Notebook: editing a nanobody against a DUF6538 domain-containing protein

The surface covered by the binder is a mostly nonpolar patch on the target, formed by the side of a helix and neighboring strands, with positively charged residues around it. The target is a DUF6538 domain-containing protein from Desulfovibrionaceae, and the binder is a nanobody. All structures, and all effects on binding, were computed with a structure prediction model; nothing here was measured.

Target sequence: MPRIARSPNHLYLKGTTYYFRHVVPSALRHSLGRSEIRMSLRTGYLAEARPKARILASCVKQVLTCQFTRSSV

Starting nanobody sequence: QVKLEESGGGLVQAGRSLRLSCAASEHTDSFLTMGWFRQAPGKERESVAVIFPQIDMISYADSVKGRFTISRDNAKKTLYLQMNSLKPEDTAVYYCAAALSSGSPGWSWGQGTQVTVSS

Predicted complex (target, then binder):
């Protein structure tokens, strides 16, 4: 299985539950007090986890870039 | 089906304060993200403040930093927006939104509450 060089889909499995992971850019690590943002997606099913991770990644990127020009529906 | 209902809007003079409330049908800890959004006439909807309950991370739009405070009470299933030092440009319909609970793969939206700030 090929290794993915970047945070692929922001997903990882911990036990039987999928988690969201997003790296915090080094410039923001001191101000946010963390090097990564990690949250449980509260599901063991990839089909549920993937859409949740995509929405959450969009929100987190907006927070990290201070961009709030469009909301999702 | 998640339900959200905003309250606390109204007409207020510039420089004054309002507190918005959003009653949710689920505990606030059940959502991966929640927030307040607003839409002024003729403009696109924009985010105002967003919280990620699981990690207590909060972000504000630059236009409201230092003036607005988002908070939540998990036991009361309520999200709040304290709006201080209101300006006429804050005039908009304010929406509560929450996403990614166990029963909801996307965003759920309230019907909105009007905030009008007179000069």
């Amino acid at each position: 299985m090929p290794r993915i060089a970047r945070s692929p889909n922001h997903l990882y499995l911990k036990g039987t539950t999928y988690y969201f992971r997003h790296v915090v850019p080094s410039a923001l690590r001191h101000s946010l007090g963390r090097s990564e943002i990690r949250m449980s997606l509260r599901t063991g099913y990839l089909a549920e986890a993937r859409p949740k991770a995509r929405i959450l990644a969009s929100c987190v990127k907006q927070v990290l870039t201070c961009q709030f020009t469009r909301s999702s529906v | 089906q998640v339900k959200l209902e905003e309250s606390g809007g109204g007409l207020v003079q510039a420089g004054r304060s309002l507190r918005l409330s959003c009653a949710a049908s689920e505990h606030t800890d059940s959502f991966l993200t929640m927030g307040w959004f607003r839409q002024a006439p003729g403009k696109e909807r924009e985010s105002v403040a967003v919280i990620f309950p699981q990690i207590d991370m909060i972000s504000y739009a630059d236009s409201v930093k230092g003036r607005f405070t988002i908070s939540r009470d998990n036991a009361k299933k309520t999200l709040y927006l304290q709006m201080n030092s209101l300006k006429p440009e804050d005039t908009a319909v304010y929406y509560c939104a929450a996403a990614l609970s166990s029963g909801s793969p996307g965003w759920s939206w309230g019907q909105g509450t009007q905030v009008t700030v007179s000069s």

Residues are numbered sequentially along each chain, so the nanobody numbers do not follow an antibody scheme. In the starting model, Phe52 of the nanobody's CDR2 sat among target residues Met39, Leu56, Cys59, Val60 and Val63. Leu32 and Thr33 in CDR1 touched Leu56 and Cys59 of the target, and Leu100 in CDR3 lay against its Lys52, Ile55 and Leu56. The backbone of Asp29 and Ser30 hydrogen-bonded to target Arg42, while the Gln54 side chain hydrogen-bonded to the backbone of target Ser40. Every edit below was made in the nanobody. "The template" is the best design so far, and it was replaced only when an edited version was predicted to do better.

Step 1. The first edit was Pro105Thr, in CDR3. Pro105 had only a slight contact with target Ile55. The edit was predicted to be neutral, and the template stayed as it was. Thr105 made similarly slight contacts, now with Pro51 and Lys52 as well as Ile55 of the target. Such a light touch before and after probably explains why little changed.

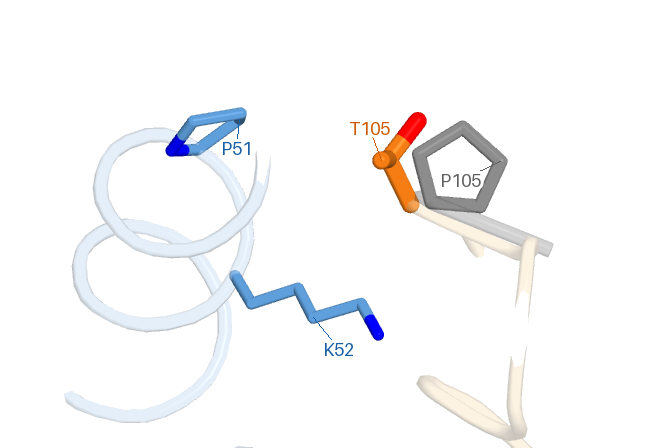
Close-up of Pro105Thr, with the old side chain in gray, the new one in orange and target residues Pro51 and Lys52 in blue. The close-ups each come from a single predicted structure, whose polar contacts are dashed; the text goes by what most predictions agree on, which may be fewer bonds.

Step 2. Ile55Trp was made in CDR2, where Ile55 lay against target Met39. This edit was predicted to impair binding severely, so the template was kept. The model could not place Trp55 with confidence, which leaves no new contacts to read. Tryptophan is much bulkier than isoleucine, and the space beside Met39 may not have suited it.

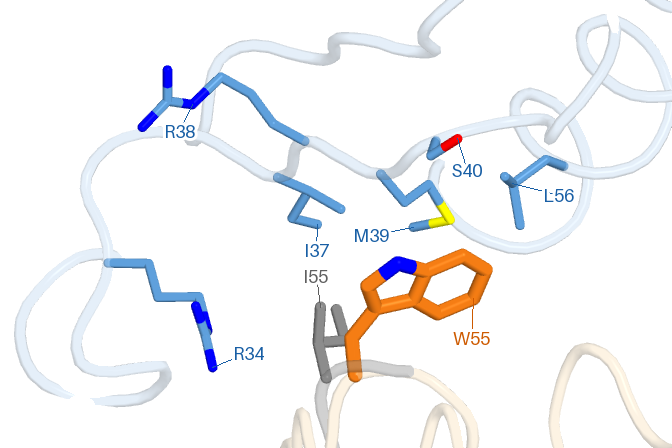
Close-up of Ile55Trp, with target residues Arg34, Ile37, Arg38, Met39, Ser40 and Leu56.

Step 3. Two edits were made together, Asp29Arg in CDR1 and Phe52Tyr in CDR2. The backbone of Asp29 hydrogen-bonded to target Arg42, and Phe52 filled the space between Met39, Leu56, Cys59, Val60 and Val63. Predicted affinity was far lower, and the template did not change. Neither new residue was placed reliably. Arg29 would bring a positive charge toward target Arg42, a likely source of repulsion, but the pair does not show how much each edit contributed.

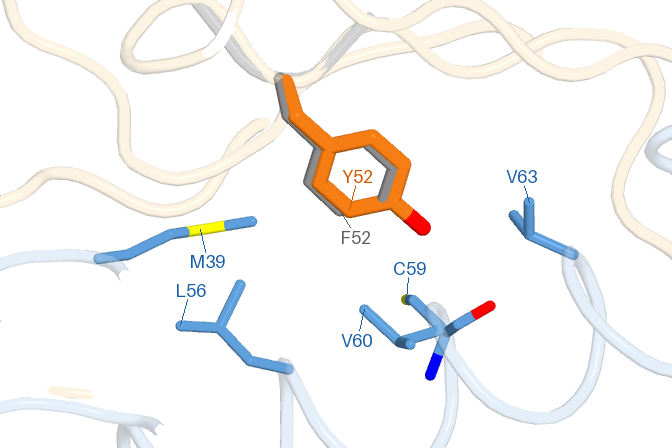
Close-up of Phe52Tyr, with target residues Met39, Leu56, Cys59, Val60 and Val63.

Step 4. Phe52Tyr was tried again, now with Ser102Lys in CDR3. Phe52 had the same five target neighbors, whereas Ser102 had no lasting contact with the target. The pair was expected to hurt binding badly, and the template was retained. Again the model gave no dependable position for either residue. The tyrosine hydroxyl may be unwelcome in so nonpolar a setting, though the added lysine could also have contributed.

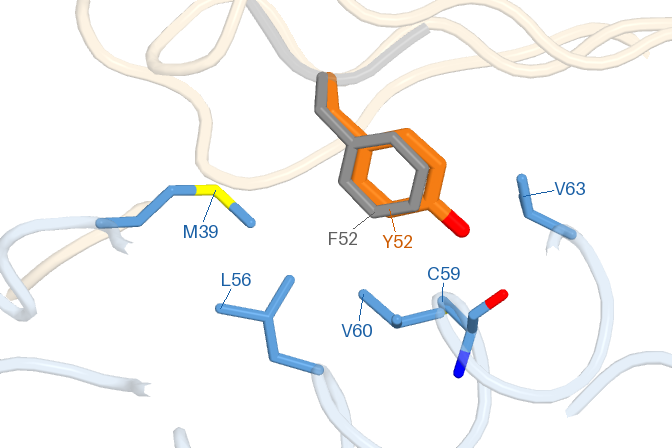
Close-up of Phe52Tyr, with the variant laid onto the earlier design's pose and target residues Met39, Leu56, Cys59, Val60 and Val63 shown.

Step 5. Leu32Pro changed a CDR1 residue whose side chain rested on target Leu56. The edit was predicted to be strongly deleterious and was not carried forward. Pro32 had no trustworthy placement. Proline is smaller than leucine and stiffens the backbone, so both the contact and the shape of the loop may have suffered.

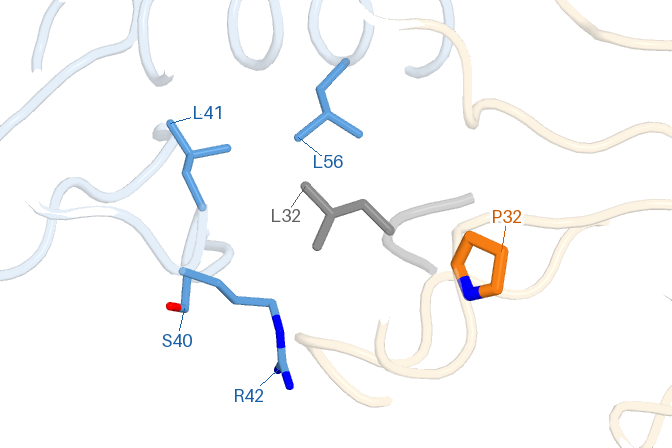
Close-up of Leu32Pro, with target residues Ser40, Leu41, Arg42 and Leu56.

Step 6. The same residue, still leucine in the template and still against target Leu56, was next edited to lysine: Leu32Lys. It was predicted to diminish binding by a large margin, and the template stood. The position of Lys32 was too uncertain to interpret. A charged side chain is a poor replacement for a nonpolar one next to a leucine, which is the probable reason.

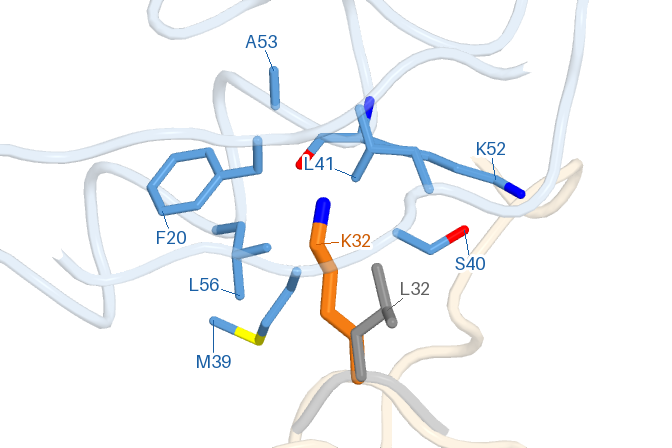
Close-up of Leu32Lys, with the variant laid onto the earlier design's pose and target residues Phe20, Met39, Ser40, Leu41, Lys52, Ala53 and Leu56 shown.

Step 7. Thr33Val was made one residue further along CDR1, where Thr33 touched target Cys59. The edit was predicted to boost binding, and the design carrying Val33 became the template. Val33 kept the contact with Cys59. The two side chains are close in size, so the gain plausibly came from exchanging a polar hydroxyl for a nonpolar methyl group in a largely nonpolar area.

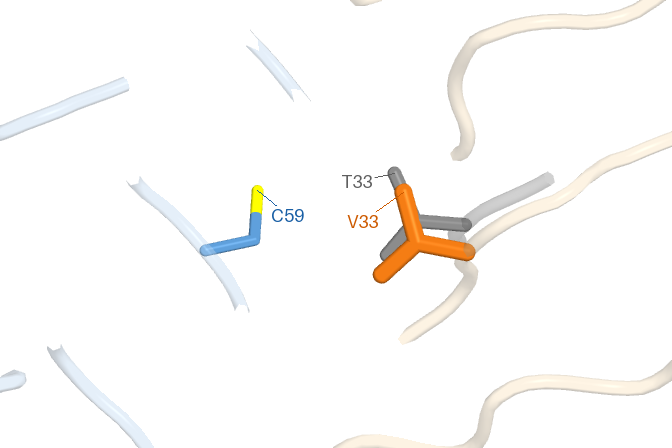
Close-up of Thr33Val, with target residue Cys59.

Step 8. Ile55Val and Ser59Ala, both in CDR2, were made together. In the new template, Ile55 touched target Arg34 and Met39 and its backbone hydrogen-bonded to Arg34, while Ser59 sat against target Val63. The pair was predicted to impair binding, so neither edit was kept. Val55 retained the backbone hydrogen bond and touched Ile37 and Met39, but no longer the side of Arg34. Ala59 kept Val63 and added Phe68. The shorter valine may have filled its site less well, although the pair cannot settle that.

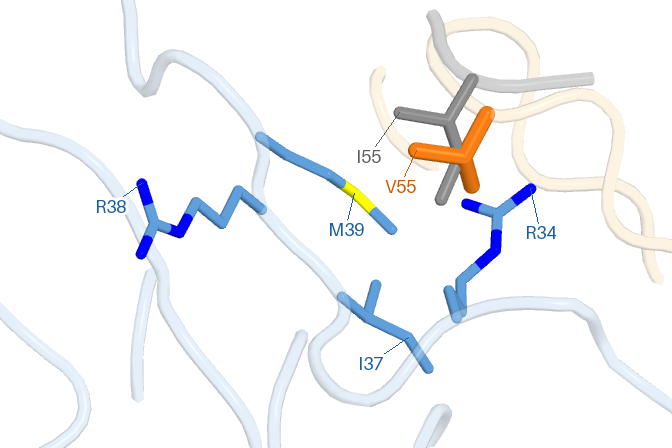
Close-up of Ile55Val, with target residues Arg34, Ile37, Arg38 and Met39.

Step 9. Leu100Phe was made in CDR3, where Leu100 lay against Lys52, Ile55 and Leu56 of the target. Predicted affinity was lower, and the template was unchanged. Phe100 kept only a faint contact with Lys52, although the nanobody's Leu32 gained a contact with that same lysine. The wider, flatter phenylalanine evidently did not settle on Ile55 and Leu56 as leucine had, which may account for the loss.

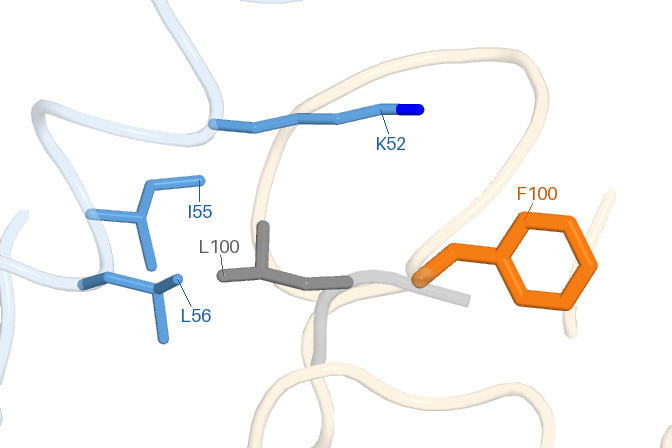
Close-up of Leu100Phe, with target residues Lys52, Ile55 and Leu56.

Step 10. Ile55Lys was combined with Ser59Asp. Ile55 still had its contacts with target Arg34 and Met39 and its backbone hydrogen bond to Arg34, and Ser59 still touched Val63. Together the edits were predicted to be highly deleterious, and the template remained. Neither residue could be located with confidence. Each edit put a charge where the template had an uncharged side chain, and Lys55 would also approach the like charge of target Arg34; the two effects were not separated.

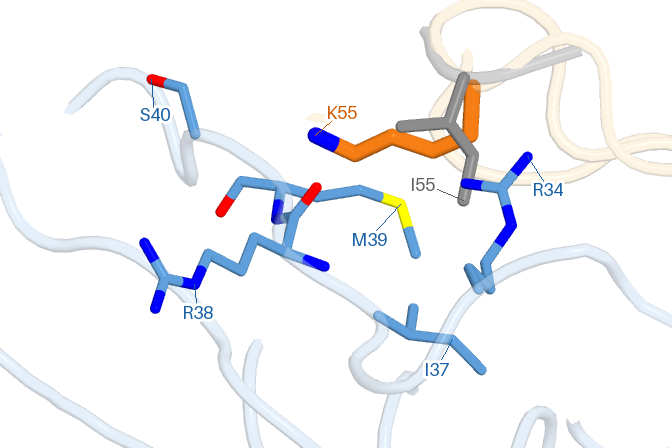
Close-up of Ile55Lys, with the variant laid onto the earlier design's pose and target residues Arg34, Ile37, Arg38, Met39 and Ser40 shown.

Step 11. Two neighbors in CDR3 were edited, Leu100Asn and Ser101Tyr. Leu100 touched target Lys52, Ile55 and Leu56, while Ser101 only grazed Lys52. The double edit was expected to hurt binding greatly, and it was set aside. Tyr101 did find new contacts with Leu41, Arg42 and Lys52 of the target, plus a backbone hydrogen bond to Lys52. Asn100, however, held no steady contact, the nanobody shifted on the target, and the Ser30 hydrogen bond to Arg42 and the Leu32 contact with Leu41 were lost. Polar asparagine is a poor substitute for leucine on a nonpolar surface, but the tyrosine may share the blame.

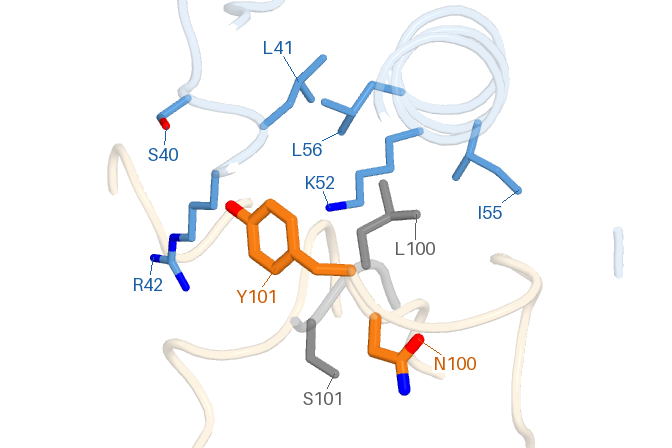
Close-up of Ser101Tyr and Leu100Asn, with target residues Ser40, Leu41, Arg42, Lys52, Ile55 and Leu56.

Step 12. Leu32Ile in CDR1 was paired with Ile55Trp in CDR2. Leu32 touched target Leu41 and Leu56; Ile55 touched Arg34 and Met39 and hydrogen-bonded to Arg34 through its backbone. The pair was predicted to diminish binding sharply, leaving the template in place. No reliable position emerged for either residue. The bulk of Trp55 is a plausible cause, since that edit alone had been just as unfavorable in step 2, but the effect of Ile32 remains unknown.

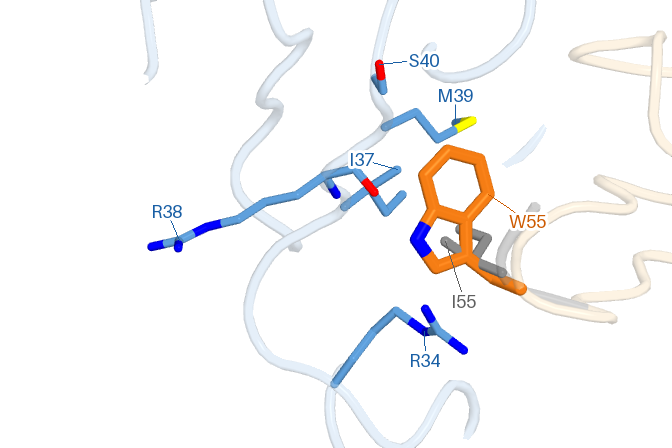
Close-up of Ile55Trp, with the variant laid onto the earlier design's pose and target residues Arg34, Ile37, Arg38, Met39 and Ser40 shown.

Step 13. Val50Tyr and Ser59Ala, both in CDR2, were made together. Val50 had just a marginal contact with target Phe68, and Ser59 touched Val63. The pair was predicted to improve binding, and both edits entered the template. Tyr50 reached Cys59, Gln62 and Phe68 and hydrogen-bonded to Gln62, while Ala59 kept Val63. Elsewhere in the nanobody, Val33 added Leu56, Ser47 hydrogen-bonded to Gln62, and Pro105 came to rest on Pro51. The larger aromatic side chain of Tyr50 probably helped by covering more of the target, though Ala59 may have contributed.

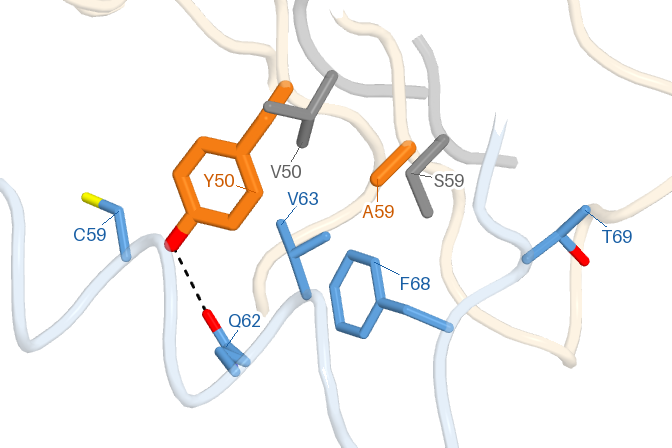
Close-up of Val50Tyr and Ser59Ala, with target residues Cys59, Gln62, Val63, Phe68 and Thr69.

Step 14. Leu32Gly was made in CDR1, where Leu32 now touched Leu41, Arg42 and Leu56 of the target. The edit was predicted to be severely deleterious, and the template was kept. Gly32 was not confidently positioned. Glycine has no side chain beyond a hydrogen, so the leucine's nonpolar contacts could not be replaced, a likely reason for the drop.

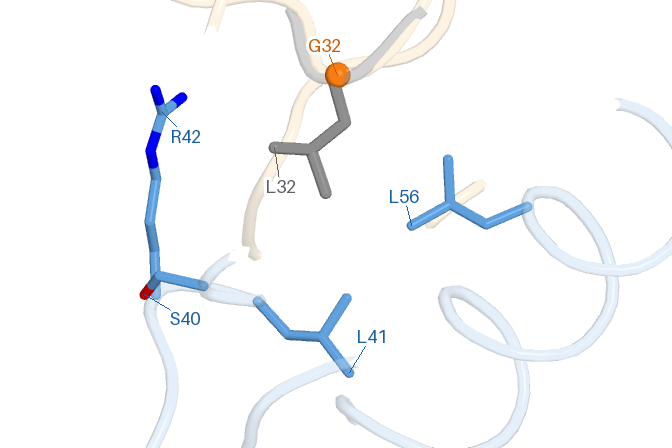
Close-up of Leu32Gly, with the variant laid onto the earlier design's pose and target residues Ser40, Leu41, Arg42 and Leu56 shown.

Step 15. Tyr50His returned to the newly placed tyrosine, which touched target Cys59, Gln62 and Phe68 and hydrogen-bonded to Gln62. Binding was predicted to be weaker, and Tyr50 stayed. His50 had only a slight contact with Gln62. Histidine is smaller and more polar than tyrosine, which fits the loss of contact with Cys59 and Phe68.

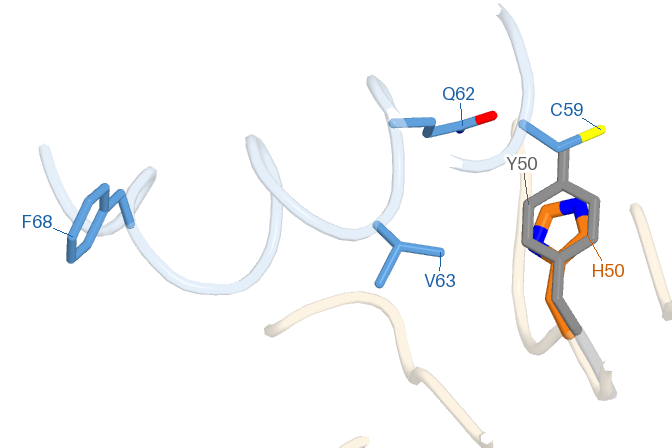
Close-up of Tyr50His, with target residues Cys59, Gln62, Val63 and Phe68.

Step 16. Tyr50Met tested the same position, with the same contacts at stake. This time predicted affinity was essentially unchanged, and the template kept its tyrosine. Met50 lay against Cys59 and Phe68 but gave up the contact and hydrogen bond with Gln62. Its long nonpolar side chain seemingly made up for that loss, suggesting that covering Cys59 and Phe68 matters more here than the hydrogen bond.

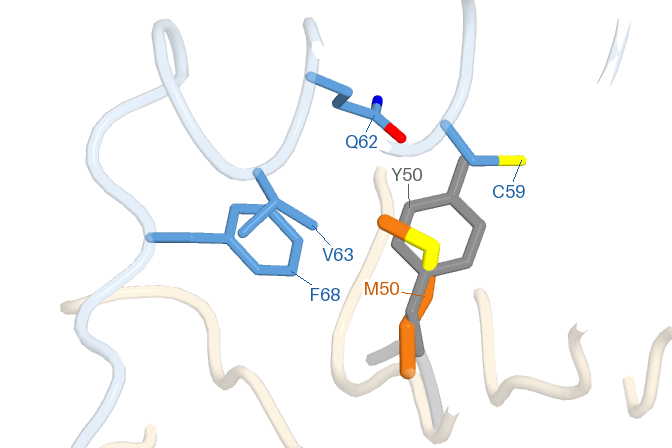
Close-up of Tyr50Met, with target residues Cys59, Gln62, Val63 and Phe68.

Step 17. Phe52Tyr was combined with Leu100Met. Phe52 still had its five target neighbors, Met39, Leu56, Cys59, Val60 and Val63, and Leu100 still touched Lys52, Ile55 and Leu56. The pair was predicted to harm binding heavily, and the template held. Here both residues were placed: Met100 matched all of leucine's contacts, while Tyr52 lost Val60 and its side chain hydrogen-bonded to the backbone of Cys59. Ala59 also gained Phe68. These contacts do not account for so large a drop.

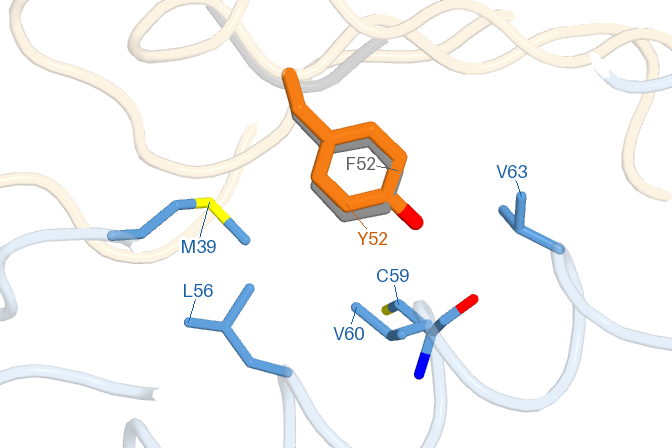
Close-up of Phe52Tyr, with target residues Met39, Leu56, Cys59, Val60 and Val63.

Step 18. Tyr50Val, a return to the starting residue, was paired with Leu100Ser. Tyr50 touched Cys59, Gln62 and Phe68 of the target and hydrogen-bonded to Gln62; Leu100 touched Lys52, Ile55 and Leu56. The two edits were predicted to reduce binding drastically, and the template was not replaced. Val50 touched only Val63, and Ser100 barely met Ile55. The nanobody also shifted, losing the Ser30 hydrogen bond to Arg42, the Leu32 contact with Leu41 and the Val33 contact with Leu56. Two shorter side chains cover less nonpolar surface, a probable factor, but their shares cannot be divided.

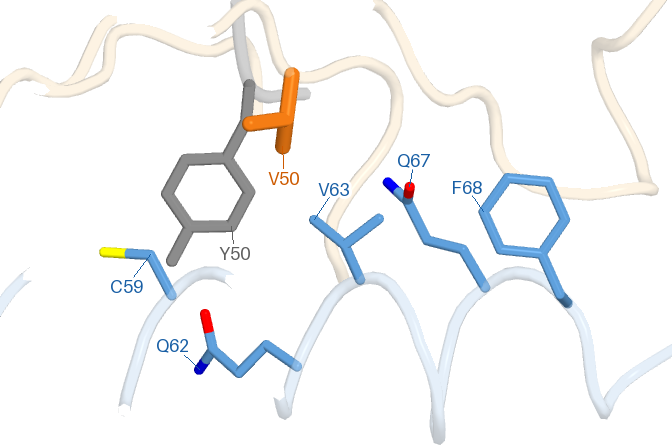
Close-up of Tyr50Val, with target residues Cys59, Gln62, Val63, Gln67 and Phe68.

The best design overall was therefore the template from step 13, which carries Thr33Val, Val50Tyr and Ser59Ala. Its predicted affinity is far higher than that of the starting nanobody.

Final nanobody sequence: QVKLEESGGGLVQAGRSLRLSCAASEHTDSFLVMGWFRQAPGKERESVAYIFPQIDMIAYADSVKGRFTISRDNAKKTLYLQMNSLKPEDTAVYYCAAALSSGSPGWSWGQGTQVTVSS

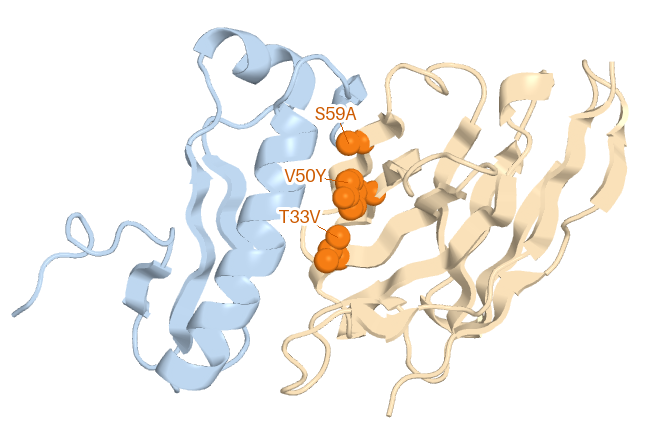
The whole final complex, with the target in pale blue, the nanobody in pale orange and the side chains that differ from the start, at positions 33, 50 and 59, as orange spheres.

What this target wants, according to the predictions, is a binder that lays snug nonpolar side chains over its helix and the nearby strands. Position 32 favors leucine against Leu41 and Leu56: proline, lysine and glycine each failed alone, and isoleucine was seen only beside a damaging partner. Position 33 favors small, nonpolar valine near Cys59. Position 50 calls for a long side chain that covers Cys59 and Phe68; tyrosine and methionine were predicted to be equivalent, and histidine worse. Position 52 is best left as phenylalanine, although tyrosine was never tested there alone. At position 55, isoleucine is the safest choice: tryptophan failed alone, while valine and lysine appeared only in unfavorable pairs. Position 59 tolerates alanine, which appeared in one favorable pair and one unfavorable one. Position 100 favors leucine over phenylalanine, with the polar replacements less certain because they came with other edits. Position 105 seems permissive. The backbone hydrogen bonds from Asp29 and Ser30 to Arg42, and the one from the Gln54 side chain to the backbone of Ser40, are worth preserving as part of the predicted pose. The things to avoid are charge or excess bulk at the nonpolar contacts, and added positive charge near Arg34 and Arg42.